Scientist: An arginine stands beside a short loop of glycine, threonine and serine on our target, an acyl-CoA thioesterase from Xanthomonadales.

The target sequence is: MNDATPAHCYRMELSPRWGDLDAMNHVNNATYLRYLEEARIQWLNDQDTAWFDADNAPVLASATVNYRMPIEYPSRIAIELFALRIGTSSLTIGHRILDAGNGALHGDGHVVVVWIDRGSGKSSPLPEGIRRAAEKIARAE

The starting nanobody is: QVQLQESGGGLVQPGGSLRLSCAASGTPIQFFEWGWYRQAPGKERELVASIFFTEKTDYAESVEGRFTISRDNVKNTLYLQMNSLKPEDTAMYYCRDEDSESWGQGTQVTVSS

Backbone model:
């Protein structure tokens, strides 16, 4: 199956650990969220700019995962991230979880991240560097 | 994409109350900053109330204590409860999704003198 990567996306690969599995040799559904979190953190850490500070930090407001094909062990998976919406204070980050070798789709969905001012609890604008980074992985849909 | 429709305006006597509604589609109301604005004839739009992702609210000094912003995440609807209305509150009222910068069409509030 040609599971073409969007022209602009961030890609990370990982292998499930034995402990990630249920009794049916399937990665536990909650573990998908841990893999997706790791991909987002690596994307953010790869930028030349800080993504949080003492005053402003991102909060995960929503996460959606569709479970398509079970992930089995052993395997190698790829996580692709792309920006679906870039708002004043928010990012909606789409994701795909793929078999790294054959491109089979294991899962997809999105998360909503909102930057807030830590002291006031009000929304704060995306850091400039993060807005630019999100634009580089924006989906052209 | 984002569509906002205000309702609930009308004619009311001084001291009366109105509740404005803003039905939203194409955006989930619960995750973002929202505002109510008003525009009197010949004046610029002014922000009267804000509600944030954290549920914190802010109000313009002229309406504090009289107006209450709130939202219903199930109905995807923003509200403005307006009590103790004054002739100075006469204006077209608009809701705004601050994150997408989208505006509604407005609903007229007229407080008879």
């Amino acid at each position: 199956m040609n599971d073409a990567t969007p022209a602009h996306c961030y890609r990370m690969e990982l292998s499930p650990r034995w402990g990630d599995l249920d009794a049916m040799n399937h990665v536990n559904n909650a573990t998908y969220l841990r893999y997706l979190e790791e991909a987002r953190i690596q994307w953010l850490n790869d930028q030349d700019t800080a993504w949080f500070d003492a005053d402003n930090a991102p909060v995960l407001a929503s996460a959606t995962v569709n479970y398509r094909m079970p992930i089995e062990y052993p395997s190698r998976i790829a996580i692709e991230l792309f920006a679906l919406r870039i708002g004043t204070s928010s990012l909606t980050i789409g994701h795909r979880i793929l078999d790294a070798g054959n491109g089979a789709l294991h899962g997809d969905g999105h998360v909503v991240v909102v930057w807030i001012d830590r002291g006031s609890g009000k929304s704060s604008p995306l850091p400039e560097g993060i807005r630019r980074a999100a634009e580089k992985i924006a989906r052209a849909e | 994409q984002v569509q906002l429709q205000e309702s609930g305006g009308g004619l009311v006597q001084p001291g009366g109350s109105l509740r404005l509604s803003c039905a939203a589609s194409g955006t989930p109301i619960q995750f973002f900053e929202w505002g109510w604005y008003r525009q009197a004839p010949g004046k610029e739009r002014e922000l009267v109330a804000s509600i944030f992702f954290t549920e914190k609210t802010d109000y313009a000094e002229s309406v504090e204590g009289r107006f209450t912003i709130s939202r219903d995440n199930v109905k995807n609807t923003l509200y403005l409860q307006m009590n103790s209305l004054k002739p100075e509150d006469t204006a077209m009222y608009y809701c705004r999704d601050e994150d997408s910068e989208s505006w509604g069409q407005g609903t007229q509030v007229t407080v008879s003198s």

How do they meet?

Colleague: Numbering each chain sequentially, binder D97 and D99 in CDR3 form salt bridges with that arginine, target R85. In CDR1, F31 rests on target A61 and S62, and F32 on target R85 and S90. In CDR2, F53 covers target V59 and A61, while F52 and D58 meet target K122. These structures and every change in binding are predictions, not measurements.

Scientist: What happens with the binder replacements K56->T in CDR2 and D99->Y in CDR3?

Colleague: The pair is predicted to weaken binding greatly. K56 only grazes target S120, but D99 pairs with target R85 and hydrogen-bonds along target T88, S89 and S90. No reliable pose emerges for this design. A bulky, neutral tyrosine probably cannot stand in for the small carboxylate, though neither replacement is tested alone.

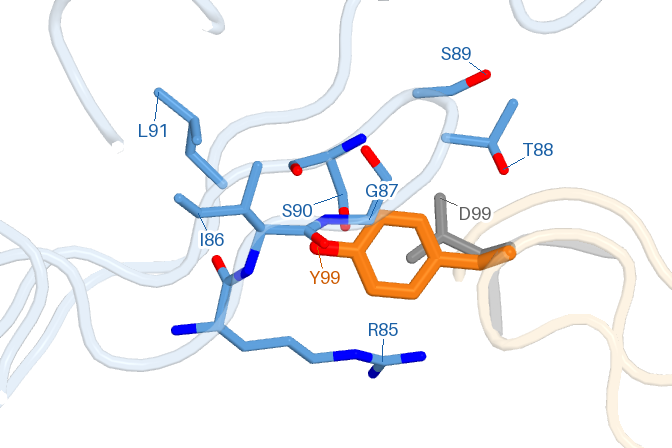
D99->Y is overlaid on the earlier pose near target R85 and S90, with the old side chain gray, the new one orange and target residues blue. The close-ups each come from a single predicted structure, whose polar contacts are dashed; only those that persist from model to model count as bonds in the text.

Scientist: And F53->G in CDR2 with D99->E?

Colleague: Binding is predicted to weaken sharply. Glycine removes the ring that covers target V59 and A61, while glutamate keeps the charge facing target R85 but lengthens the side chain. Either could hurt, and the new contacts are too uncertain to read.

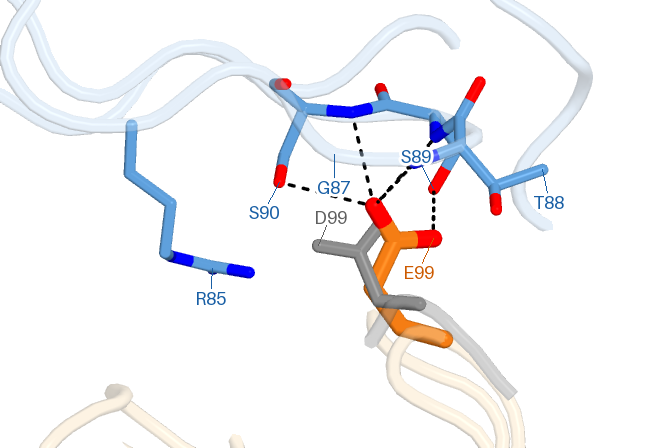
D99->E is shown with target R85 and G87 through S90.

Scientist: What about F31->S in CDR1 and T54->V in CDR2?

Colleague: These too are predicted to weaken binding greatly, with no dependable pose. Serine gives up the ring lying against target A61 and S62, and valine lacks the hydroxyl of T54, which hydrogen-bonds to the backbone of target G121. Both losses may contribute.

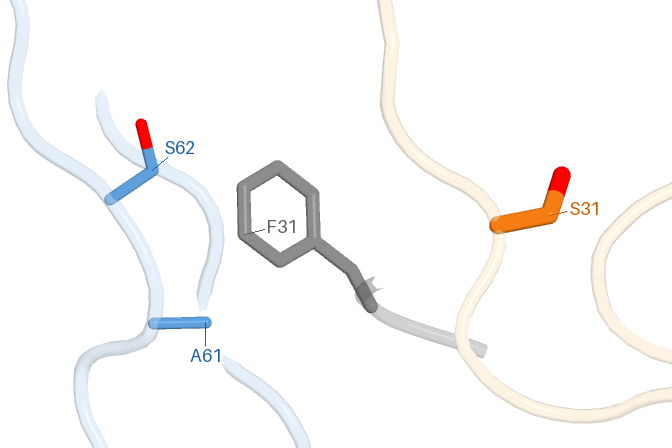
F31->S is overlaid on the earlier pose beside target A61 and S62.

Scientist: How does F53->L fare with E101->G in CDR3?

Colleague: Predicted binding is about the same, so the starting design remains the baseline. Leucine trades target V59 and A61 for V114, plausibly one hydrophobic contact for another. E101 only brushes target T88, so glycine has little to lose.

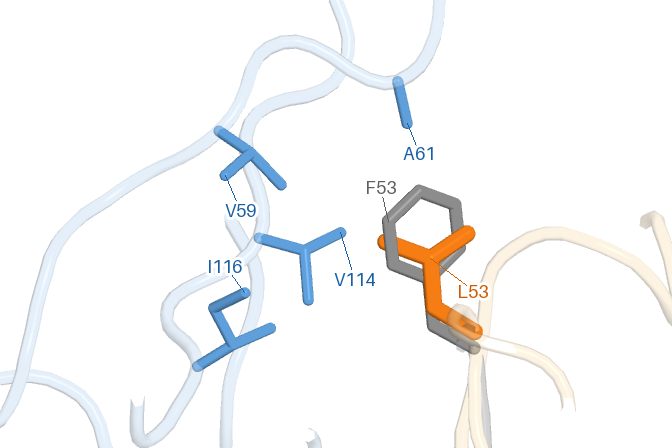
F53->L appears among target V59, A61, V114 and I116.

Scientist: What do I29->V and F32->Y do in CDR1?

Colleague: They are predicted to strengthen binding, and this design becomes the baseline. Tyrosine keeps the ring against target R85 and S90, reaches target V112 and adds a hydrogen bond to R85. Position 29 makes no lasting contact either way, so tyrosine is the likelier cause, though it is not isolated. Elsewhere, binder K56 settles against target G121 and binder F53 leaves target V59.

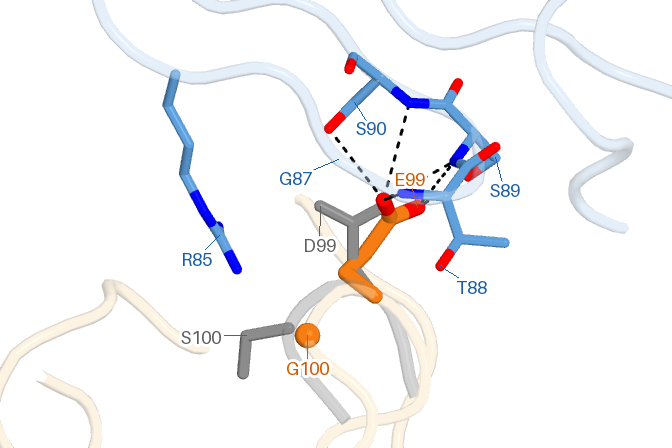
D99->E and S100->G are shown with target R85 and G87 through S90.

Scientist: Stepping back to the design just before that one, still built on the starting nanobody, what about D99->E with S100->G in CDR3?

Colleague: That pair is predicted to weaken binding greatly and is not carried forward. Its pose is unresolved. S100 only skims target R85, so disturbing the hydrogen bonds of D99 seems the likelier problem, although glycine may also loosen CDR3. The baseline going forward carries I29->V and F32->Y.

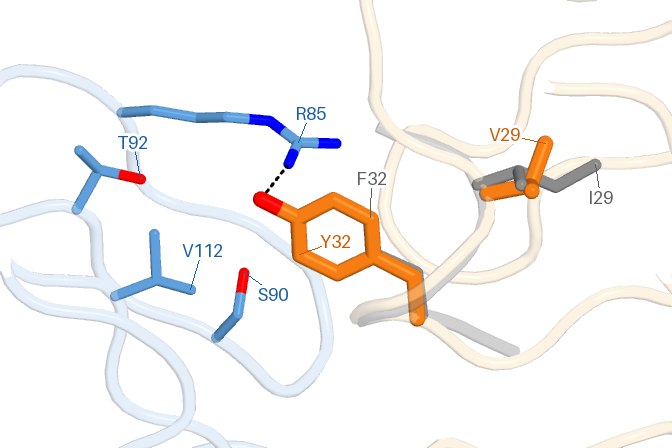
F32->Y and I29->V are shown with target R85, S90, T92 and V112.

Scientist: On that baseline, what comes of F31->I and F53->L?

Colleague: Binding is predicted to strengthen, and both join the baseline. Position 31 moves from target A61 and S62 to V112, while leucine keeps target A61 and adds V114. Binder E33 gains a salt bridge to target K122 and a hydrogen bond to the backbone of target S123, although binder T54 loses target G121. The smaller hydrophobic side chains may let the nanobody seat differently on these strands.

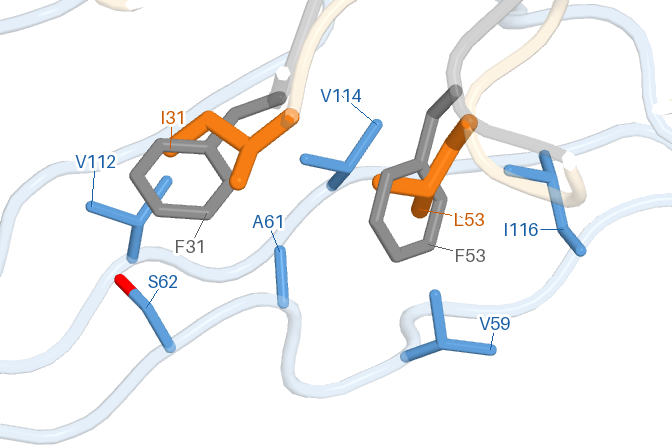
F31->I and F53->L appear with target A61, S62, V112 and V114.

Scientist: And W34->H in CDR1 with T54->Y?

Colleague: This design is predicted to strengthen binding and becomes the baseline. Direct contacts do not explain it: position 34 has no steady contact before or after, and position 54 merely goes from grazing target G121 to grazing V59. The effect may be indirect, since binder S50 gains a hydrogen bond to target K122 and binder E33 engages target K122 and S123 more fully. However, binder Y32 loses its hydrogen bond to target R85, and binder L53 leaves target V114.

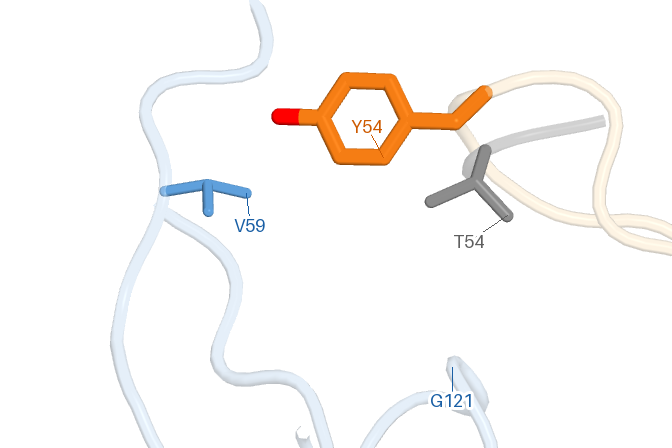
T54->Y is shown near target V59 and G121.

Scientist: What follows from Y32->L with L53->F?

Colleague: A large weakening of binding is predicted. Tyrosine lies against target S90 and V112, whereas leucine hardly reaches the surface. Phenylalanine at 53 regains target V59 and keeps A61, which suggests that losing the ring at 32 is the greater cost.

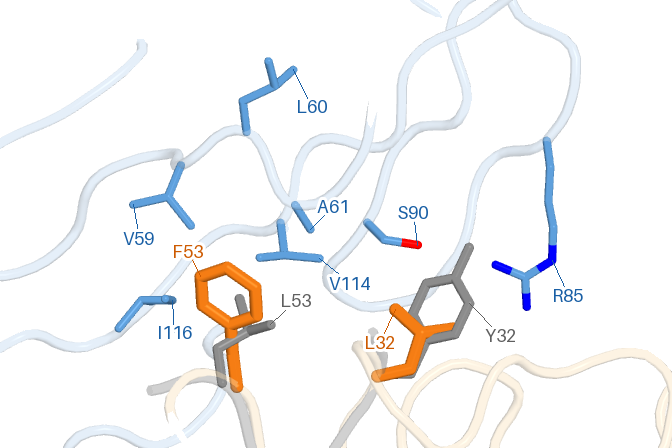
Y32->L and L53->F appear with target V59, A61, R85 and S90.

Scientist: How about I31->V and Y32->N?

Colleague: They are predicted to weaken binding. Valine retains target V112 and adds A61, but asparagine only skims target R85 and S90. A short polar side chain probably cannot cover the surface that tyrosine does.

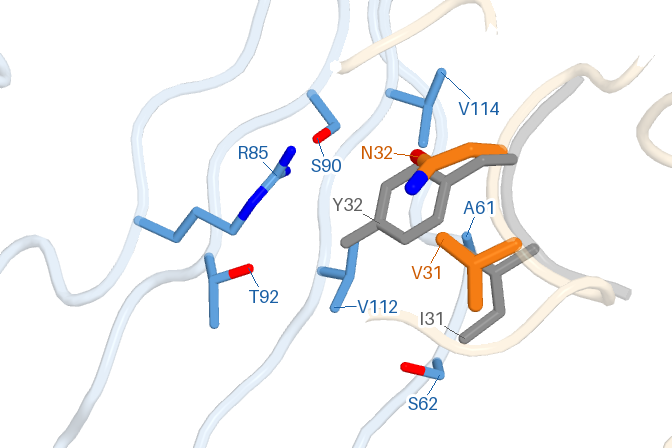
I31->V and Y32->N are shown with target A61, R85, S90 and V112.

Scientist: What about E33->R in CDR1 and F52->Q in CDR2?

Colleague: Binding is predicted to weaken greatly. Arginine loses the glutamate's hold on target K122 and S123, as one might expect when a lysine's partner turns positive. Glutamine still meets K122 and S123, but gives up the ring's hydrophobic contact with target V114 and I116.

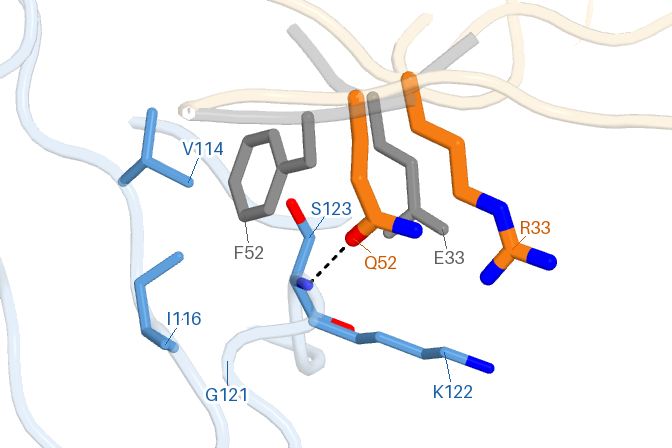
E33->R and F52->Q appear with target V114, I116, K122 and S123.

Scientist: And if E33->R comes with Y32->E?

Colleague: That is also predicted to weaken binding severely, and no trustworthy pose results. The acid that pairs with target K122 is gone, as is the ring over target S90 and V112. Offering a new acid near target R85 apparently does not compensate.

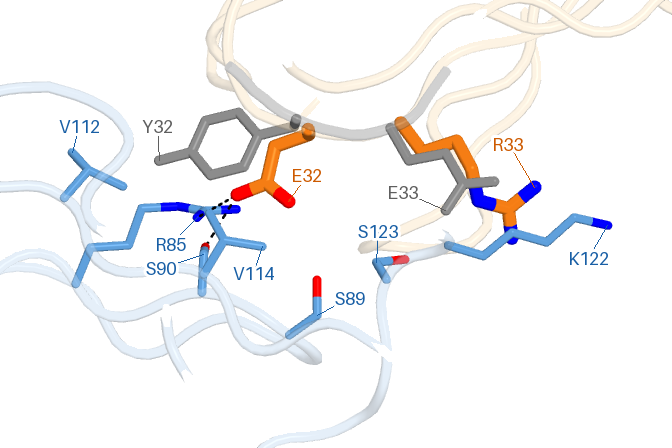
Y32->E and E33->R are shown with target R85, V112, K122 and S123.

Scientist: What does S50->K in CDR2 do alongside S100->N?

Colleague: The design is predicted to weaken binding. Asparagine turns a faint contact with target R85 into a hydrogen bond, but lysine loses the serine's hydrogen bond to target K122, and binder E33 loses its salt bridge there. An added positive charge plausibly upsets the polar cluster around the target lysine.

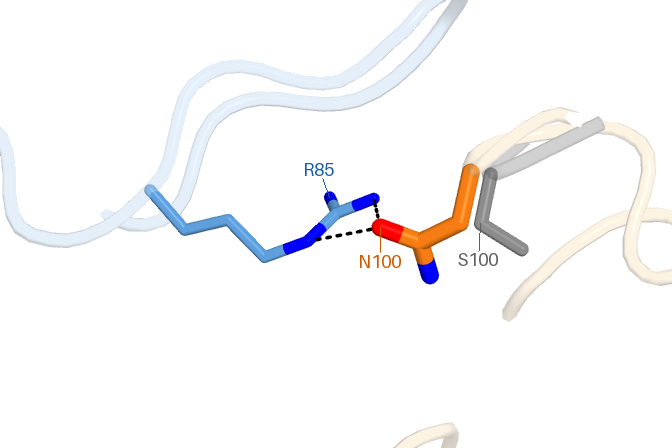
S100->N is shown beside target R85.

Scientist: And Y32->R with S100->G?

Colleague: Weaker binding is predicted. Arginine leaves target S90 and V112 and lies against target R85, where the like charges probably repel. Position 100 only brushes R85, whether serine or glycine.

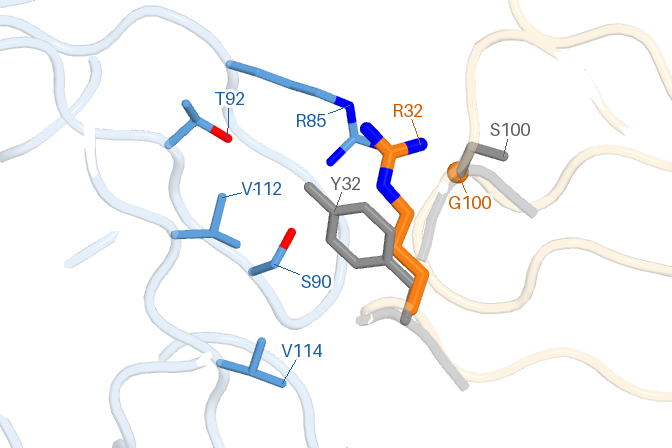
Y32->R and S100->G appear with target R85, S90 and V112.

Scientist: How does E33->H fare with D99->T?

Colleague: Together they are predicted to weaken binding greatly. The design cannot be placed reliably. It removes an acidic partner from each of target K122 and R85, so it probably loosens both ends of the interface.

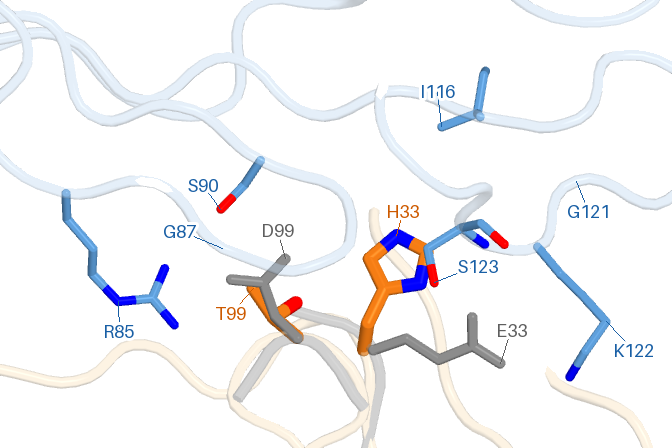
E33->H and D99->T are overlaid on the earlier pose with target R85, S90, K122 and S123.

Scientist: What about I31->L and S100->F?

Colleague: Predicted binding is essentially unchanged, and the baseline stays. Leucine keeps target V112 and adds A61, while phenylalanine leans on target R85, which serine scarcely reaches. The contacts alone do not explain why this brings no gain.

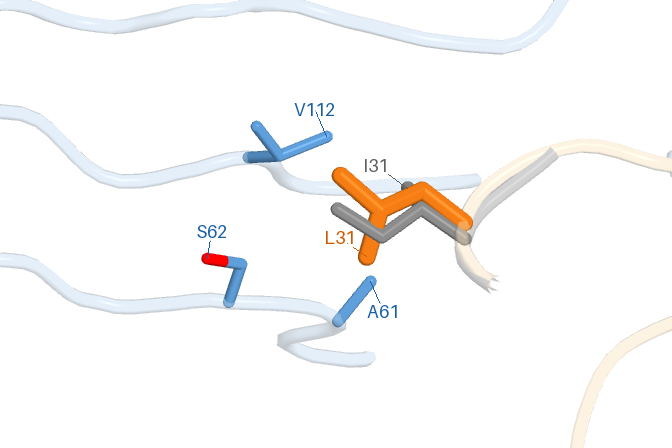
I31->L is shown with target A61, S62 and V112.

Scientist: And E98->H with D99->E, both in CDR3?

Colleague: They are predicted to weaken binding sharply. Position 98 grazes target T88 and S123 either way. Glutamate at 99 keeps the salt bridge to target R85 and rearranges the hydrogen bonds along target T88 to S90, while binder E101 loses its bond to T88. These shifts hardly explain so large a drop, but every design with E99 fares badly, suggesting that length matters as well as charge.

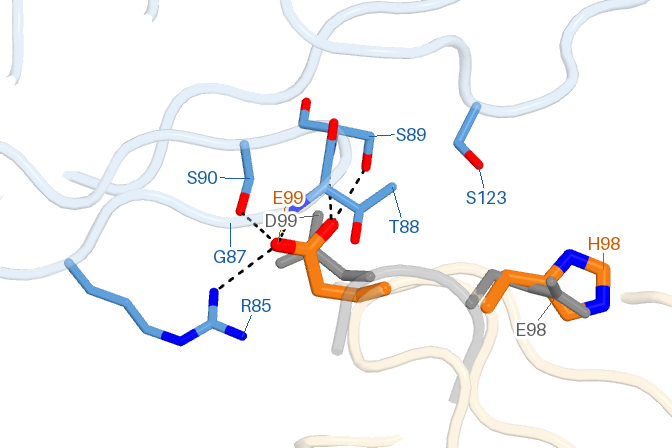
E98->H and D99->E appear with target R85, G87 through S90, and S123.

Scientist: Which design is best overall?

Colleague: The one carrying I29->V, F31->I, F32->Y, W34->H, F53->L and T54->Y. Together these are predicted to strengthen binding greatly over the start, with a confidently modelled interface.

Its sequence is: QVQLQESGGGLVQPGGSLRLSCAASGTPVQIYEHGWYRQAPGKERELVASIFLYEKTDYAESVEGRFTISRDNVKNTLYLQMNSLKPEDTAMYYCRDEDSESWGQGTQVTVSS

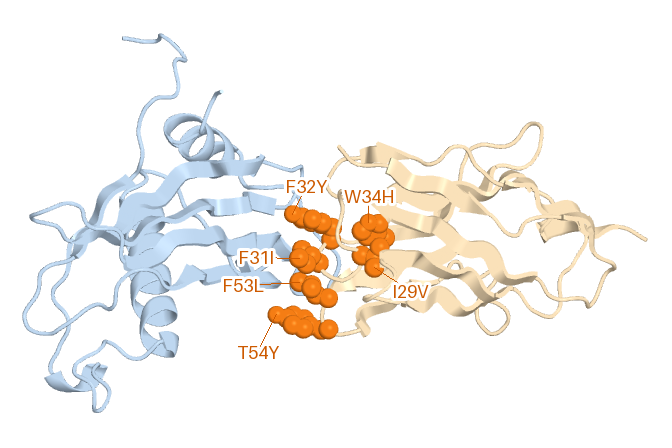
The final complex shows the target in pale blue and the binder in pale orange, with side chains that differ from the start as orange spheres.

Scientist: So what does this target want from a binder?

Colleague: The replacements come in pairs, so individual preferences are inferred. The predictions favor aspartate at binder 99, pairing with target R85 and hydrogen-bonding to the neighboring loop. Around target K122, they favor acids at binder 33 and 58 and a small hydroxyl side chain at 50.

Between those anchors, they favor tyrosine at binder 32 over target S90 and V112, phenylalanine at 52 against target V114 and I116, and medium hydrophobic side chains such as isoleucine or leucine at 31 and leucine at 53. They disfavor replacing D99, even with glutamate, removing the rings at 32 or 52, shrinking 31 to serine or 53 to glycine, and bringing positive charges toward target R85 or K122.